# A Minibinder for a DUF4242 Domain Protein, Mutation by Mutation

The target is a DUF4242 domain-containing protein from a Chloroflexota bacterium.

Target sequence: MARFMCESYPIGIERNQLAATVDNAREIAAEMRAAGVLVNLLSSTFVPADDALFCVVEAPSDAEVISLGKRSGLQFAHVVEAFDVSTEAQTSRRE

Starting minibinder: NKKEKEENKEENKEEIEKLKEMIQQLYQLQQELMEEMLEIKKKKGGGSKEDAEKIRELKEIQEALREMMRALIRRIQELRKQQ

Here is the predicted structure of the unmutated complex.
Amino acid sequence: MARFMCESYPIGIERNQLAATVDNAREIAAEMRAAGVLVNLLSSTFVPADDALFCVVEAPSDAEVISLGKRSGLQFAHVVEAFDVSTEAQTSRRE
Amino acid sequence: NKKEKEENKEENKEEIEKLKEMIQQLYQLQQELMEEMLEIKKKKGGGSKEDAEKIRELKEIQEALREMMRALIRRIQELRKQQ
């Protein structure tokens, strides 16, 4: 399993509708998991200054992430592998 | 003055819709690029040097498309501030 940072620009969606849009994507991900496709929408964060929605998706590869975006209509402009950076874990290891 | 302001507001709305259509066209291209990269990875698991170089080239185009989308979004934001 890997994590992906997924960038969307929900210009055509009102801000008060973003939560519902993300909830629909979570429901699509659950349907995919029920069909044996391992994909999880872990988080979503909207940055108003950029009109950008950033989602962290967990999946075996970017293929499942791209499929989630296509099926949910949550159009991803950018999908890249990402890693959590833990300051406490990194500090303990170095110290 | 009021007529001119209403005409400018309507022109901004028309431009915003045109910009949204352009962004949708860029999303279509981005989706095609992502699917092309997936096909290359499926063929050999992305293992050959030639395949890796092709993936790099497609990623450069993808970054250019992302920058174009960002520019269009900034233009929409500017137009919305003029309301």
């Amino acid at each position: 399993m890997a994590r992906f940072m997924c960038e969307s620009y929900p210009i055509g969606i009102e801000r008060n509708q973003l939560a519902a849009t993300v909830d629909n994507a979570r429901e699509i991900a659950a349907e995919m998991r029920a069909a044996g496709v391992l994909v999880n929408l872990l988080s979503s964060t909207f940055v108003p200054a950029d009109d950008a929605l950033f989602c962290v998706v967990e999946a075996p590869s970017d293929a499942e992430v791209i499929s989630l975006g296509k099926r949910s209509g949550l159009q991803f402009a950018h999908v890249v592998e990402a890693f959590d950076v833990s300051t406490e874990a990194q500090t303990s290891r170095r110290e | 003055n009021k007529k001119e302001k209403e005409e400018n507001k309507e022109e901004n709305k028309e431009e915003i819709e045109k910009l949204k259509e352009m962004i949708q066209q860029l999303y279509q291209l981005q989706q095609e690029l992502m699917e092309e990269m997936l096909e290359i990875k499926k063929k050999k698991g992305g293992g050959s040097k030639e395949d890796a170089e092709k993936i790099r080239e497609l990623k450069e185009i993808q970054e250019a498309l992302r920058e174009m989308m960002r520019a269009l979004i900034r233009r929409i934001q500017e137009l919305r501030k003029q309301q």

Every structure, contact and outcome below was computed by prediction, and none was measured in a laboratory.

## Methionine 69 to tyrosine, isoleucine 73 to methionine

The first incumbent was the starting design. Both mutations fell in the binder's second helix. Met69 packed against Tyr9 and Ala77 of the target, while Ile73, further along the helix, packed against Tyr9 and Ile11.

The double mutant suffered a large predicted loss, so the starting design remained the incumbent. Neither new side chain was placed with confidence in the model, so the contacts cannot say which mutation did the harm, or how.

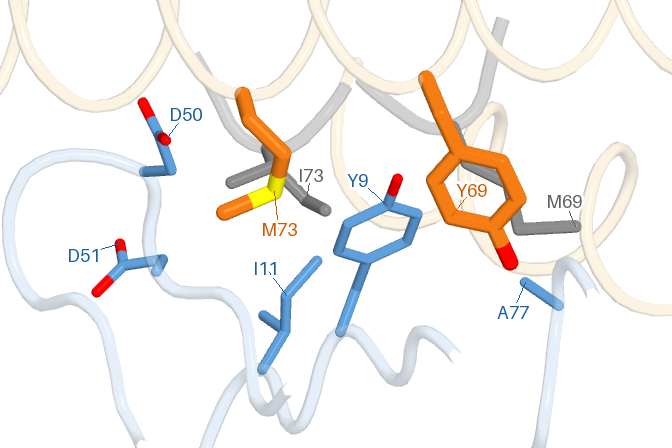
Methionine 69 to tyrosine and isoleucine 73 to methionine near target residues Tyr9, Ile11 and Ala77, with the old side chains in gray, the new ones in orange and the target in blue. The close-ups each come from a single predicted structure, whose polar contacts are dashed; a bond that most other predictions lack is treated as absent in the text.

## Arginine 70 to histidine, glutamine 77 to glutamate

These two mutations were also in helix 2. The binder's Arg70 packed on the target's Tyr9 and Asp50, formed a salt bridge with Asp50 and hydrogen-bonded to its backbone. Gln77 hydrogen-bonded to the backbone of Ala49 and to Asp51, which it also packed against.

This mutant was predicted to bind far more weakly, and the incumbent stayed. His70 kept Tyr9, through packing and a hydrogen bond, but gave up Asp50. Glu77 ended up close to Asp51, and two negative charges side by side probably repel, which may account for part of the loss.

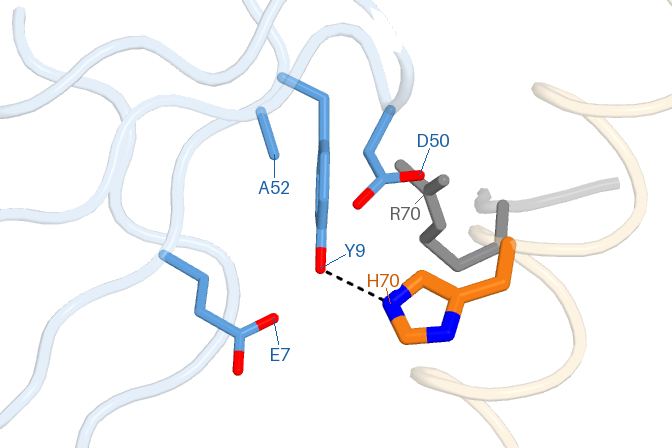
Arginine 70 to histidine beside target residues Glu7, Tyr9 and Asp50.

## Lysine 20 to valine, leucine 38 to phenylalanine

Both positions lie in helix 1, well apart. Lys20 packed on the target's Ile11. Leu38 sat against Asp62, Ala63 and Ile66.

The prediction was again a large loss, and nothing was carried forward. Val20 made no lasting contact with the target, perhaps because its side chain is so much shorter than lysine's. Phe38 held on to Ala63 alone. The two changes were made together, so their shares of the loss cannot be separated.

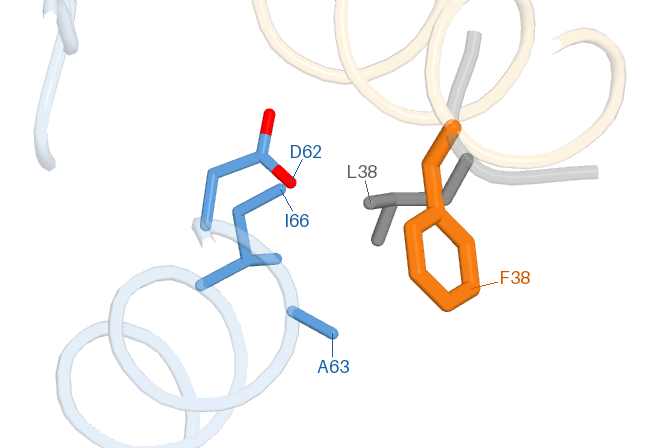
Leucine 38 to phenylalanine near target residues Asp62, Ala63 and Ile66.

## Glutamine 77 to histidine, arginine 80 to valine

Gln77 returned with a different replacement, still starting from its bonds to the Ala49 backbone and to Asp51. Arg80, near the end of helix 2, hydrogen-bonded to the backbone of the target's Ile11.

The mutant fell far behind the incumbent in the prediction and was dropped. His77 kept its hydrogen bond and packing with Asp51 but lost the Ala49 backbone. Val80 touched nothing steadily, as one might expect of a side chain that is short and cannot hydrogen-bond.

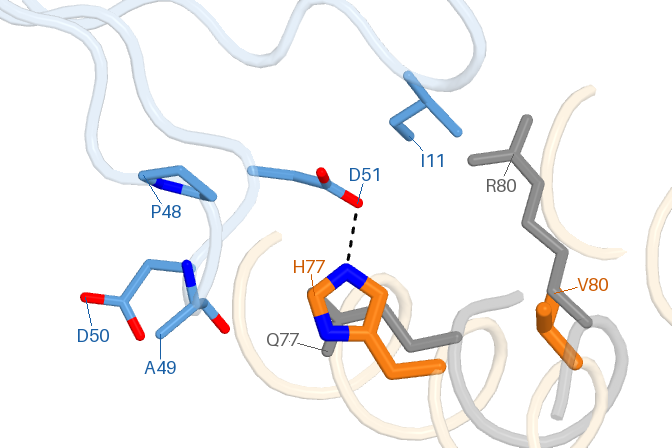
Glutamine 77 to histidine and arginine 80 to valine near target residues Ile11, Ala49 and Asp51.

## Glutamate 63 to aspartate, methionine 69 to glutamate

Glu63, early in helix 2, only grazed the target's His78. Met69 still packed on Tyr9 and Ala77.

A large predicted loss followed, and the incumbent held. Asp63 had no steady contact. Glu69 kept Tyr9 but not Ala77, and Tyr27 and Arg80 each lost a backbone hydrogen bond, to Tyr9 and Ile11 respectively. A likely contributor is the charge placed where an apolar side chain had been packing.

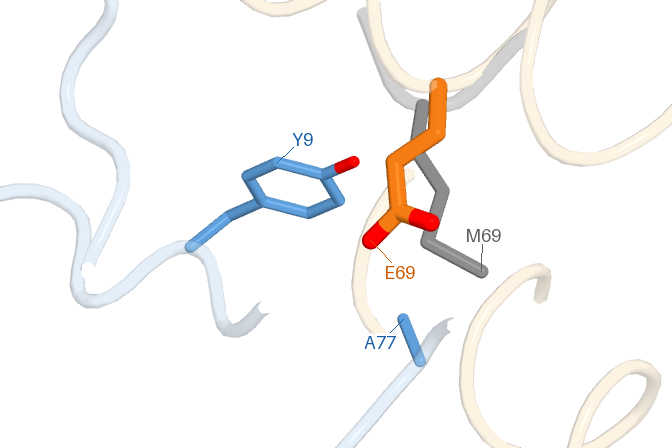
Methionine 69 to glutamate beside target residues Tyr9 and Ala77.

## Tyrosine 27 to tryptophan, lysine 41 to arginine

In the middle of helix 1, Tyr27 hydrogen-bonded to the backbone of Tyr9 and packed on Gln75, Phe76 and Ala77. Lys41, at the helix's far end, formed a salt bridge with the target's Asp62.

This mutant was predicted to bind more weakly, by a plain margin rather than a large one, and was not kept. Arg41 preserved the salt bridge. Trp27 exchanged the Tyr9 backbone for those of Gln75 and Phe76, and it still packed on Gln75 and Ala77. With one set of contacts traded for another, the model offers no clear reason for the loss.

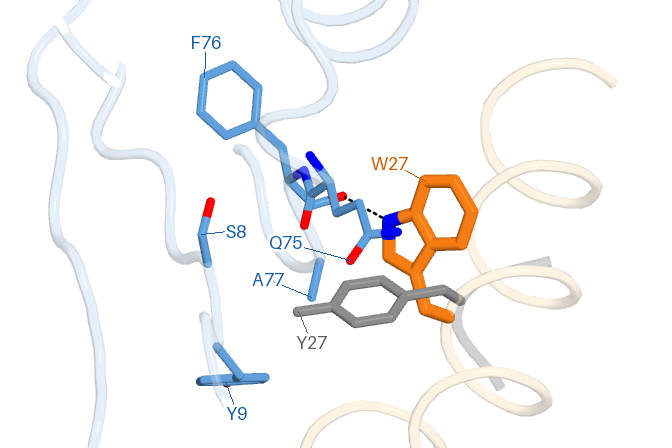
Tyrosine 27 to tryptophan near target residues Tyr9, Gln75, Phe76 and Ala77.

## Glutamate 35 to glutamine, glutamate 63 to serine

Glu35 of helix 1 formed a salt bridge with Lys70 of the target. Glu63 was still just grazing His78.

The result was a plain predicted loss, leaving the incumbent in place. Gln35 scarcely reached Lys70, and Ser63 made no steady contact. Glutamine is nearly the same size as glutamate but carries no charge, so the missing salt bridge is a reasonable suspect.

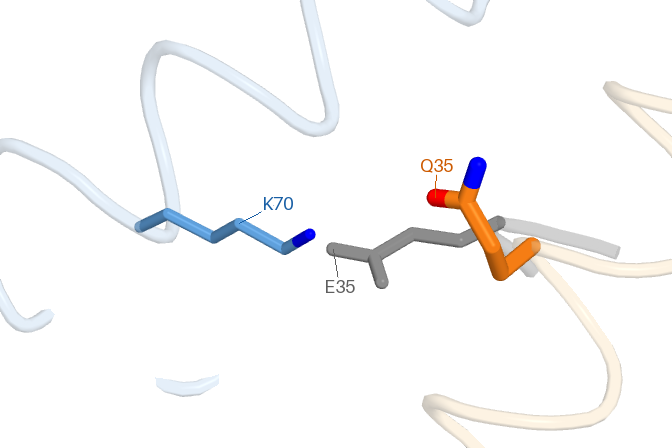
Glutamate 35 to glutamine beside the target's Lys70.

## Glutamine 31 to glutamate, methionine 34 to isoleucine

Gln31 lightly brushed the target's Ile66 and Lys70. One turn further along helix 1, Met34 packed on Ile66.

The prediction put this mutant far behind, and the incumbent survived. Glu31 found no steady partner, even with the positive charge of Lys70 in the area. Ile34 still packed on Ile66, but neighboring Leu38 lost both Ala63 and Ile66. That disturbance fits the loss, though the contacts don't reveal which mutation caused it.

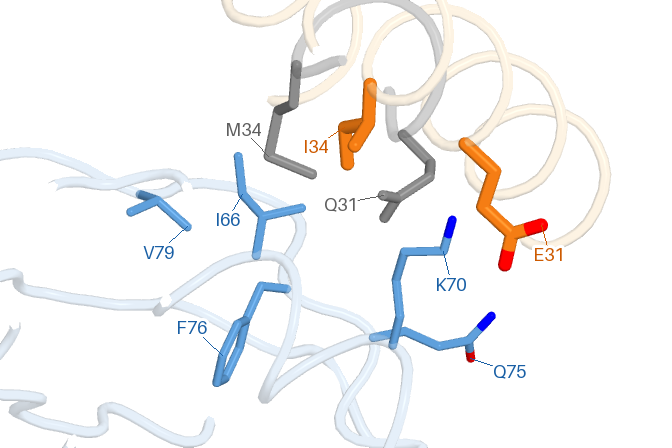
Glutamine 31 to glutamate and methionine 34 to isoleucine near target residues Ile66 and Lys70.

## Tyrosine 27 to glutamine, glutamine 30 to asparagine

Here two neighbors in helix 1 changed together. Tyr27 had its bond to the Tyr9 backbone and its packing on Gln75, Phe76 and Ala77. Gln30 hydrogen-bonded to the backbone of Ala77 and packed on that residue.

This time there was a predicted gain, and the double mutant became the new incumbent. Gln27 kept the bond to the Tyr9 backbone and the packing on Gln75, while Asn30 bonded to the backbone of Phe76. In helix 2, Arg70 gained a salt bridge with Glu7 but lost packing and a backbone bond at Asp50. Contacts were lost as well as won, so they don't fully explain the gain, and it belongs to the pair.

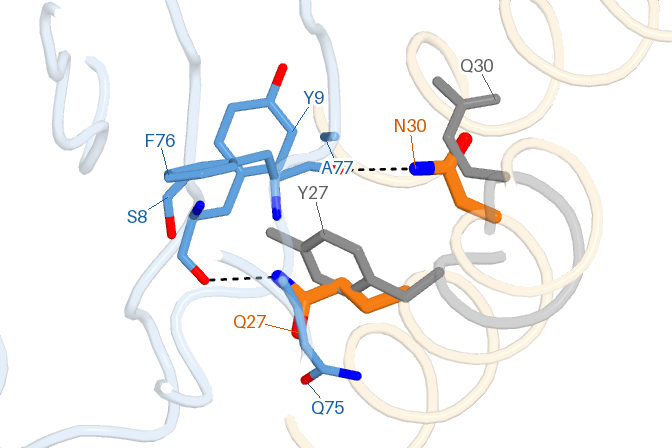
Tyrosine 27 to glutamine and glutamine 30 to asparagine near target residues Tyr9, Gln75, Phe76 and Ala77.

## Lysine 20 to leucine, arginine 70 to lysine

Lys20 still packed on the target's Ile11. Arg70 now packed on Tyr9 and formed its salt bridge with Glu7.

The mutant was predicted to bind more tightly than the incumbent and took its place. Leu20 stayed on Ile11, where an apolar side chain is probably a better match than a charged one. Lys70 kept Tyr9 without the salt bridge to Glu7. Elsewhere Asn30 added a bond to the Ala77 backbone, Arg66 packed on Ala77 and Ile73 on Ile11, while Arg80 lost a salt bridge with Asp51. Neither mutation can claim the gain alone.

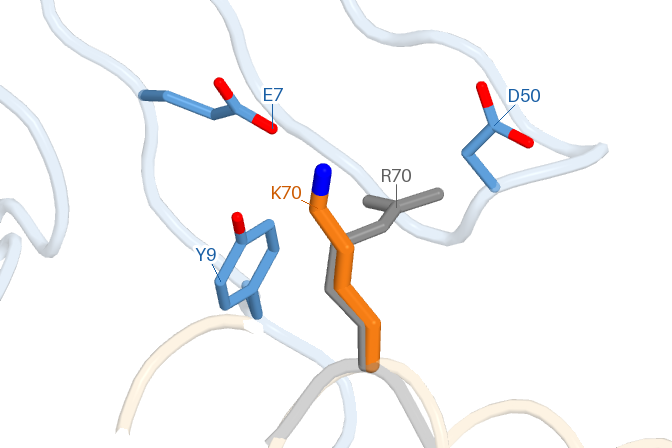
Arginine 70 to lysine near target residues Glu7, Tyr9 and Asp50.

## Glutamine 27 to glutamate, glutamate 35 to glutamine

In the new incumbent, Gln27 hydrogen-bonded to the backbones of Gln75 and Phe76 and packed on Gln75 and Ala77. Glu35 packed on the target's Lys70 and held it in a salt bridge.

The prediction was a plain loss, and the incumbent stayed. Glu27 merely skimmed Tyr9 and Gln75, and Gln35 hardly met Lys70. Gln31 shifted from Lys70 to Gln75 and the Phe76 backbone. As before, an uncharged side chain at 35 could not replace the salt bridge, which probably mattered, though the change at 27 may have cost something too.

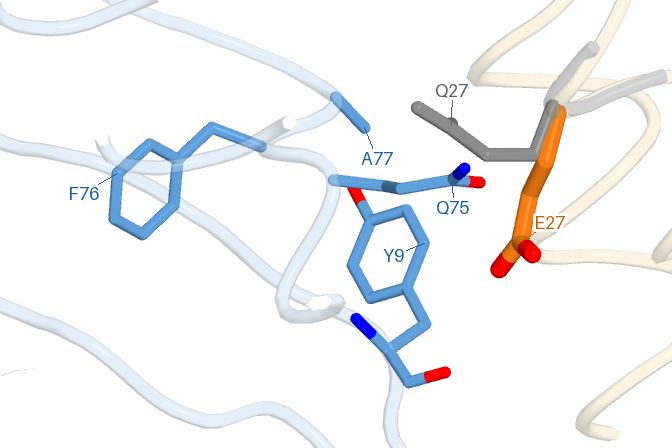
Glutamine 27 to glutamate near target residues Tyr9, Gln75, Phe76 and Ala77.

## Glutamate 32 to aspartate, arginine 74 to lysine

Neither Glu32 in helix 1 nor Arg74 in helix 2 had a steady contact with the target.

The predicted binding was essentially unchanged, and the incumbent was retained. Asp32 remained without a contact. Lys74 formed a salt bridge with the target's Asp50, yet this brought no visible benefit; a new contact in a model does not guarantee a better prediction.

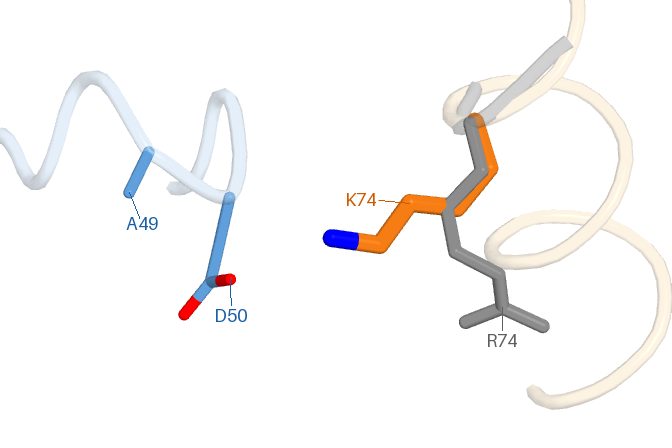
Arginine 74 to lysine near target residues Ala49 and Asp50.

## Leucine 20 to glutamate, isoleucine 76 to valine

Leu20 in helix 1 and Ile76 in helix 2 both packed on the target's Ile11.

This mutant was predicted to bind more weakly, and it was set aside. Val76 kept its packing, but Glu20 only skirted Ile11 and Gly12. Ile73 also let go of Ile11, and Arg66 of Ala77. A charged side chain facing apolar Ile11 is the likeliest source of trouble.

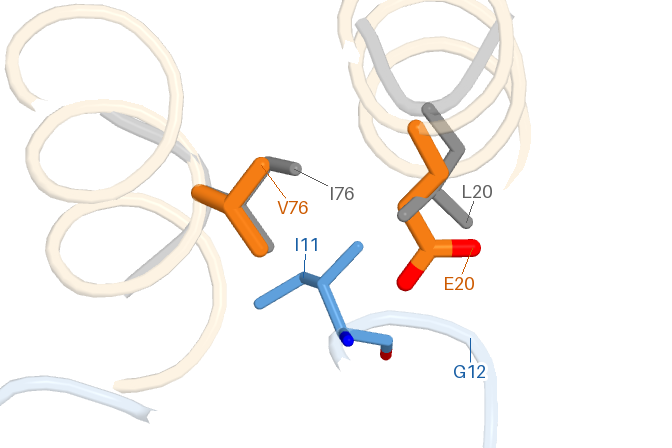
Leucine 20 to glutamate and isoleucine 76 to valine near target residues Ile11 and Gly12.

## Leucine 38 to tyrosine, glutamine 62 to leucine

Leu38 packed on the target's Ala63 and Ile66. Gln62, at the start of helix 2, just grazed Ala77.

A large predicted loss resulted, with no change of incumbent. Tyr38 still packed on Ala63 and Ile66, and Leu62 had no steady contact. Asn30 lost its bond to the Ala77 backbone, and Arg66 swapped its packing on Ala77 for a hydrogen bond to His78. Tyrosine's greater bulk may have fitted poorly at 38, but its preserved contacts don't prove it.

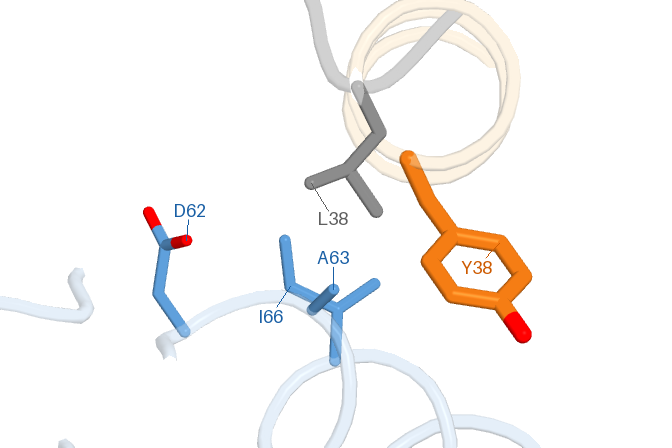
Leucine 38 to tyrosine near target residues Asp62, Ala63 and Ile66.

## Glutamate 35 to isoleucine, lysine 70 to leucine

Glu35 packed on and salt-bridged the target's Lys70. The binder has a Lys70 of its own, in helix 2, and that one packed on the target's Tyr9.

The mutant was predicted to bind far more weakly, so the incumbent continued. Ile35 still packed on the target's Lys70 but, being uncharged, could not form the salt bridge. Leu70 kept Tyr9, while Met69 next door lost it. Two charges disappeared at once, and the model cannot weigh them separately.

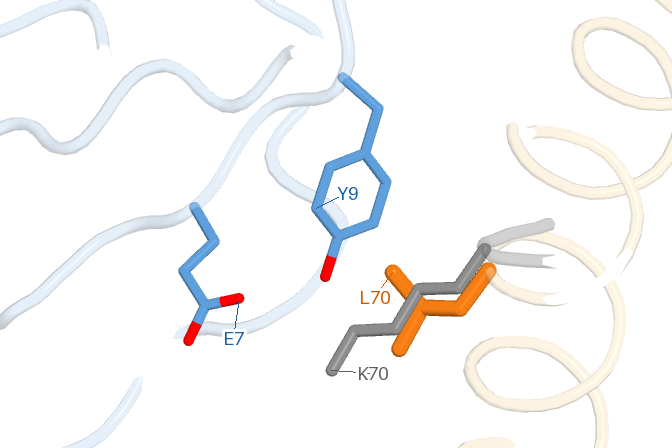
The binder's lysine 70 to leucine near target residues Glu7 and Tyr9.

## Leucine 20 to aspartate, isoleucine 23 to leucine

Leu20 packed on Ile11, and Ile23, one turn along helix 1, grazed the same target residue.

The outcome was a plain predicted loss, and the incumbent kept its place. Leu23 now packed on Ile11, but Asp20 barely met it, and Arg66 lost Ala77. Aspartate is both short and charged, a poor match for an apolar partner, and the better contact at 23 evidently did not compensate.

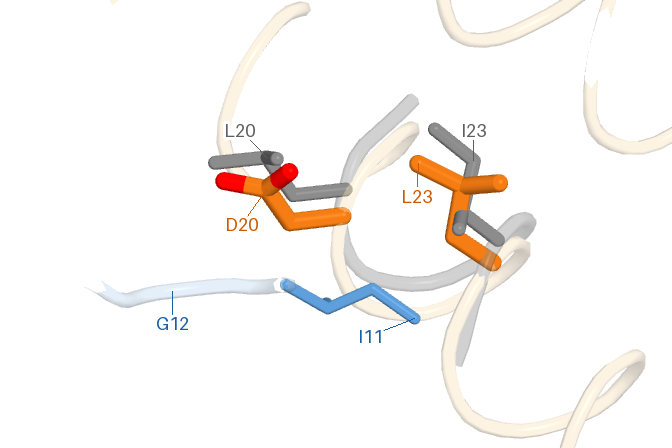
Leucine 20 to aspartate and isoleucine 23 to leucine near target residues Ile11 and Gly12.

## Asparagine 30 to methionine, isoleucine 73 to threonine

Asn30 hydrogen-bonded to the backbones of Phe76 and Ala77. Ile73 packed on Tyr9 and Ile11 from helix 2.

The prediction showed a large loss, and the mutant was discarded. Met30 packed on Ala77 but, lacking a polar group suited to the job, made neither backbone bond. Thr73 packed on Ile11 and Asp51 and lost Tyr9. Around them, Met34 moved from Ile66 to Ala77 and His78. Both sites lost something, so the blame is shared.

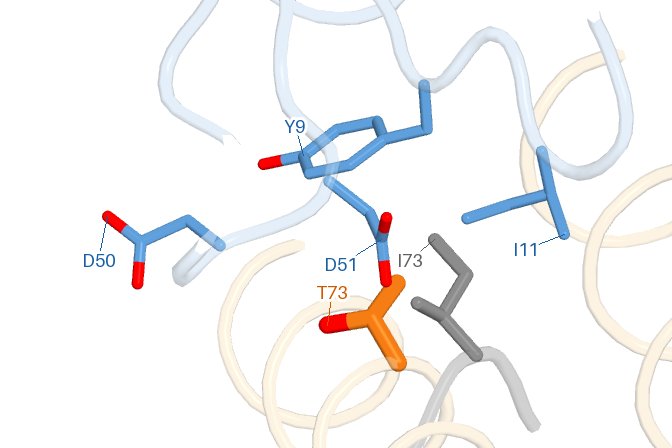
Isoleucine 73 to threonine near target residues Tyr9, Ile11 and Asp51.

## Leucine 20 to tryptophan, glutamate 35 to tyrosine

Leu20 was again the residue on Ile11, and Glu35 the salt-bridge partner of the target's Lys70.

This mutant too was predicted to bind much more weakly, and the incumbent remained. Trp20 packed on both Ile11 and Gly12, and Tyr35 on Ile66 and Lys70. Packing therefore broadened at both sites while the prediction worsened. The lost salt bridge is one plausible reason, and the bulk of tryptophan may be another.

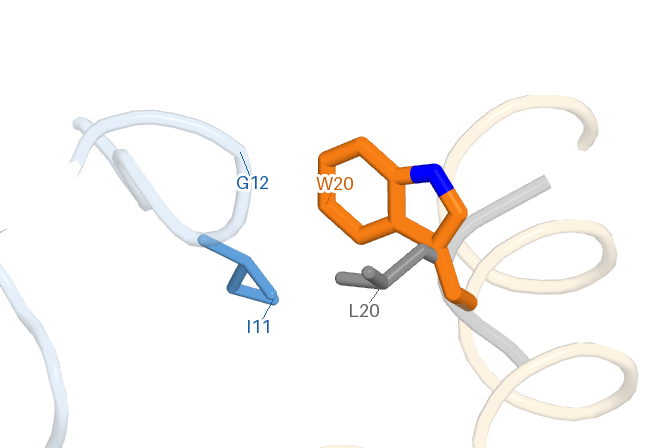
Leucine 20 to tryptophan near target residues Ile11 and Gly12.

## Leucine 20 to tyrosine, asparagine 30 to tyrosine

Leu20 packed on Ile11, and Asn30 held the backbones of Phe76 and Ala77.

The mutant took a large predicted loss and did not replace the incumbent. Tyr20 reached Ile11 and Gly12. Tyr30 packed on Ala77 and His78 but made neither backbone bond, and the binder's Lys70 lost Tyr9. Replacing a small polar side chain with a large aromatic one probably hurt at 30, although position 20 changed as well.

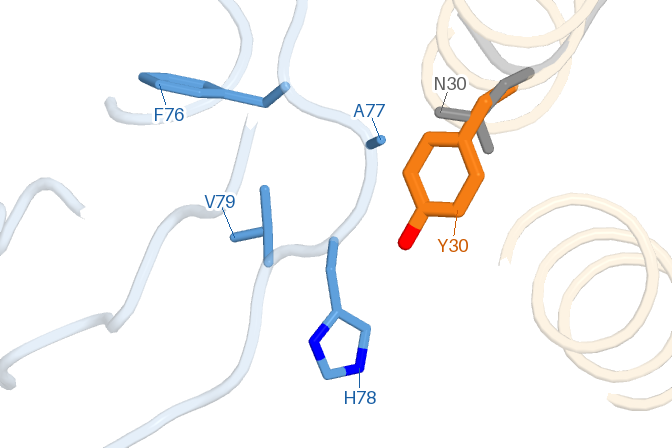
Asparagine 30 to tyrosine near target residues Phe76, Ala77 and His78.

## The overall best design

The best design was the mutant that brought in Leu20 and Lys70 on top of Gln27 and Asn30. It differs from the start at those four positions and has a plain predicted gain over it.

Final minibinder: NKKEKEENKEENKEEIEKLLEMIQQLQQLNQELMEEMLEIKKKKGGGSKEDAEKIRELKEIQEALREMMKALIRRIQELRKQQ

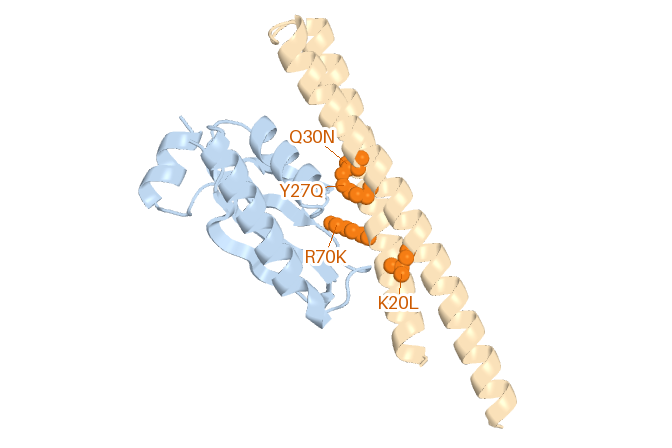
The whole final complex, with the target in pale blue, the binder in pale orange and the side chains that differ from the start as orange spheres.

## What this target wants from a binder

Nearly every mutant carried two mutations, so these lessons are what the predictions favor, not proven rules.

Around the target's Ile11, they favor a mid-sized apolar side chain at binder position 20. Leucine did best there; valine, the acids and the large aromatics all came with losses. Isoleucine at 73 also serves this patch and Tyr9, and both replacements tried there accompanied large losses.

Along Gln75 to Ala77, the target offers backbone to hydrogen-bond with. Glutamine at 27 and asparagine at 30 suit it; tryptophan or glutamate at 27, and methionine or tyrosine at 30, appeared only in mutants that lost.

The target's Lys70 calls for a negative charge at position 35. Glutamine, isoleucine and tyrosine all lost the salt bridge, and every mutant carrying one of them was predicted to be weaker. Nearby, leucine at 38 is favored over phenylalanine or tyrosine for packing on Ala63 and Ile66, and methionine at 34 over the one alternative tried, isoleucine.

On helix 2, methionine at 69 and a long, positively charged residue at 70 suit Tyr9 and its acidic surroundings. Glutamine at 77 suits the Ala49 backbone and Asp51, where glutamate would add a like charge.

Avoid, then, acids facing Ile11, uncharged side chains opposite Lys70, and bulky aromatics in helix 1 chosen only because they touch more of the target. Positions 32 and 74 seem tolerant, at least of the conservative changes tried.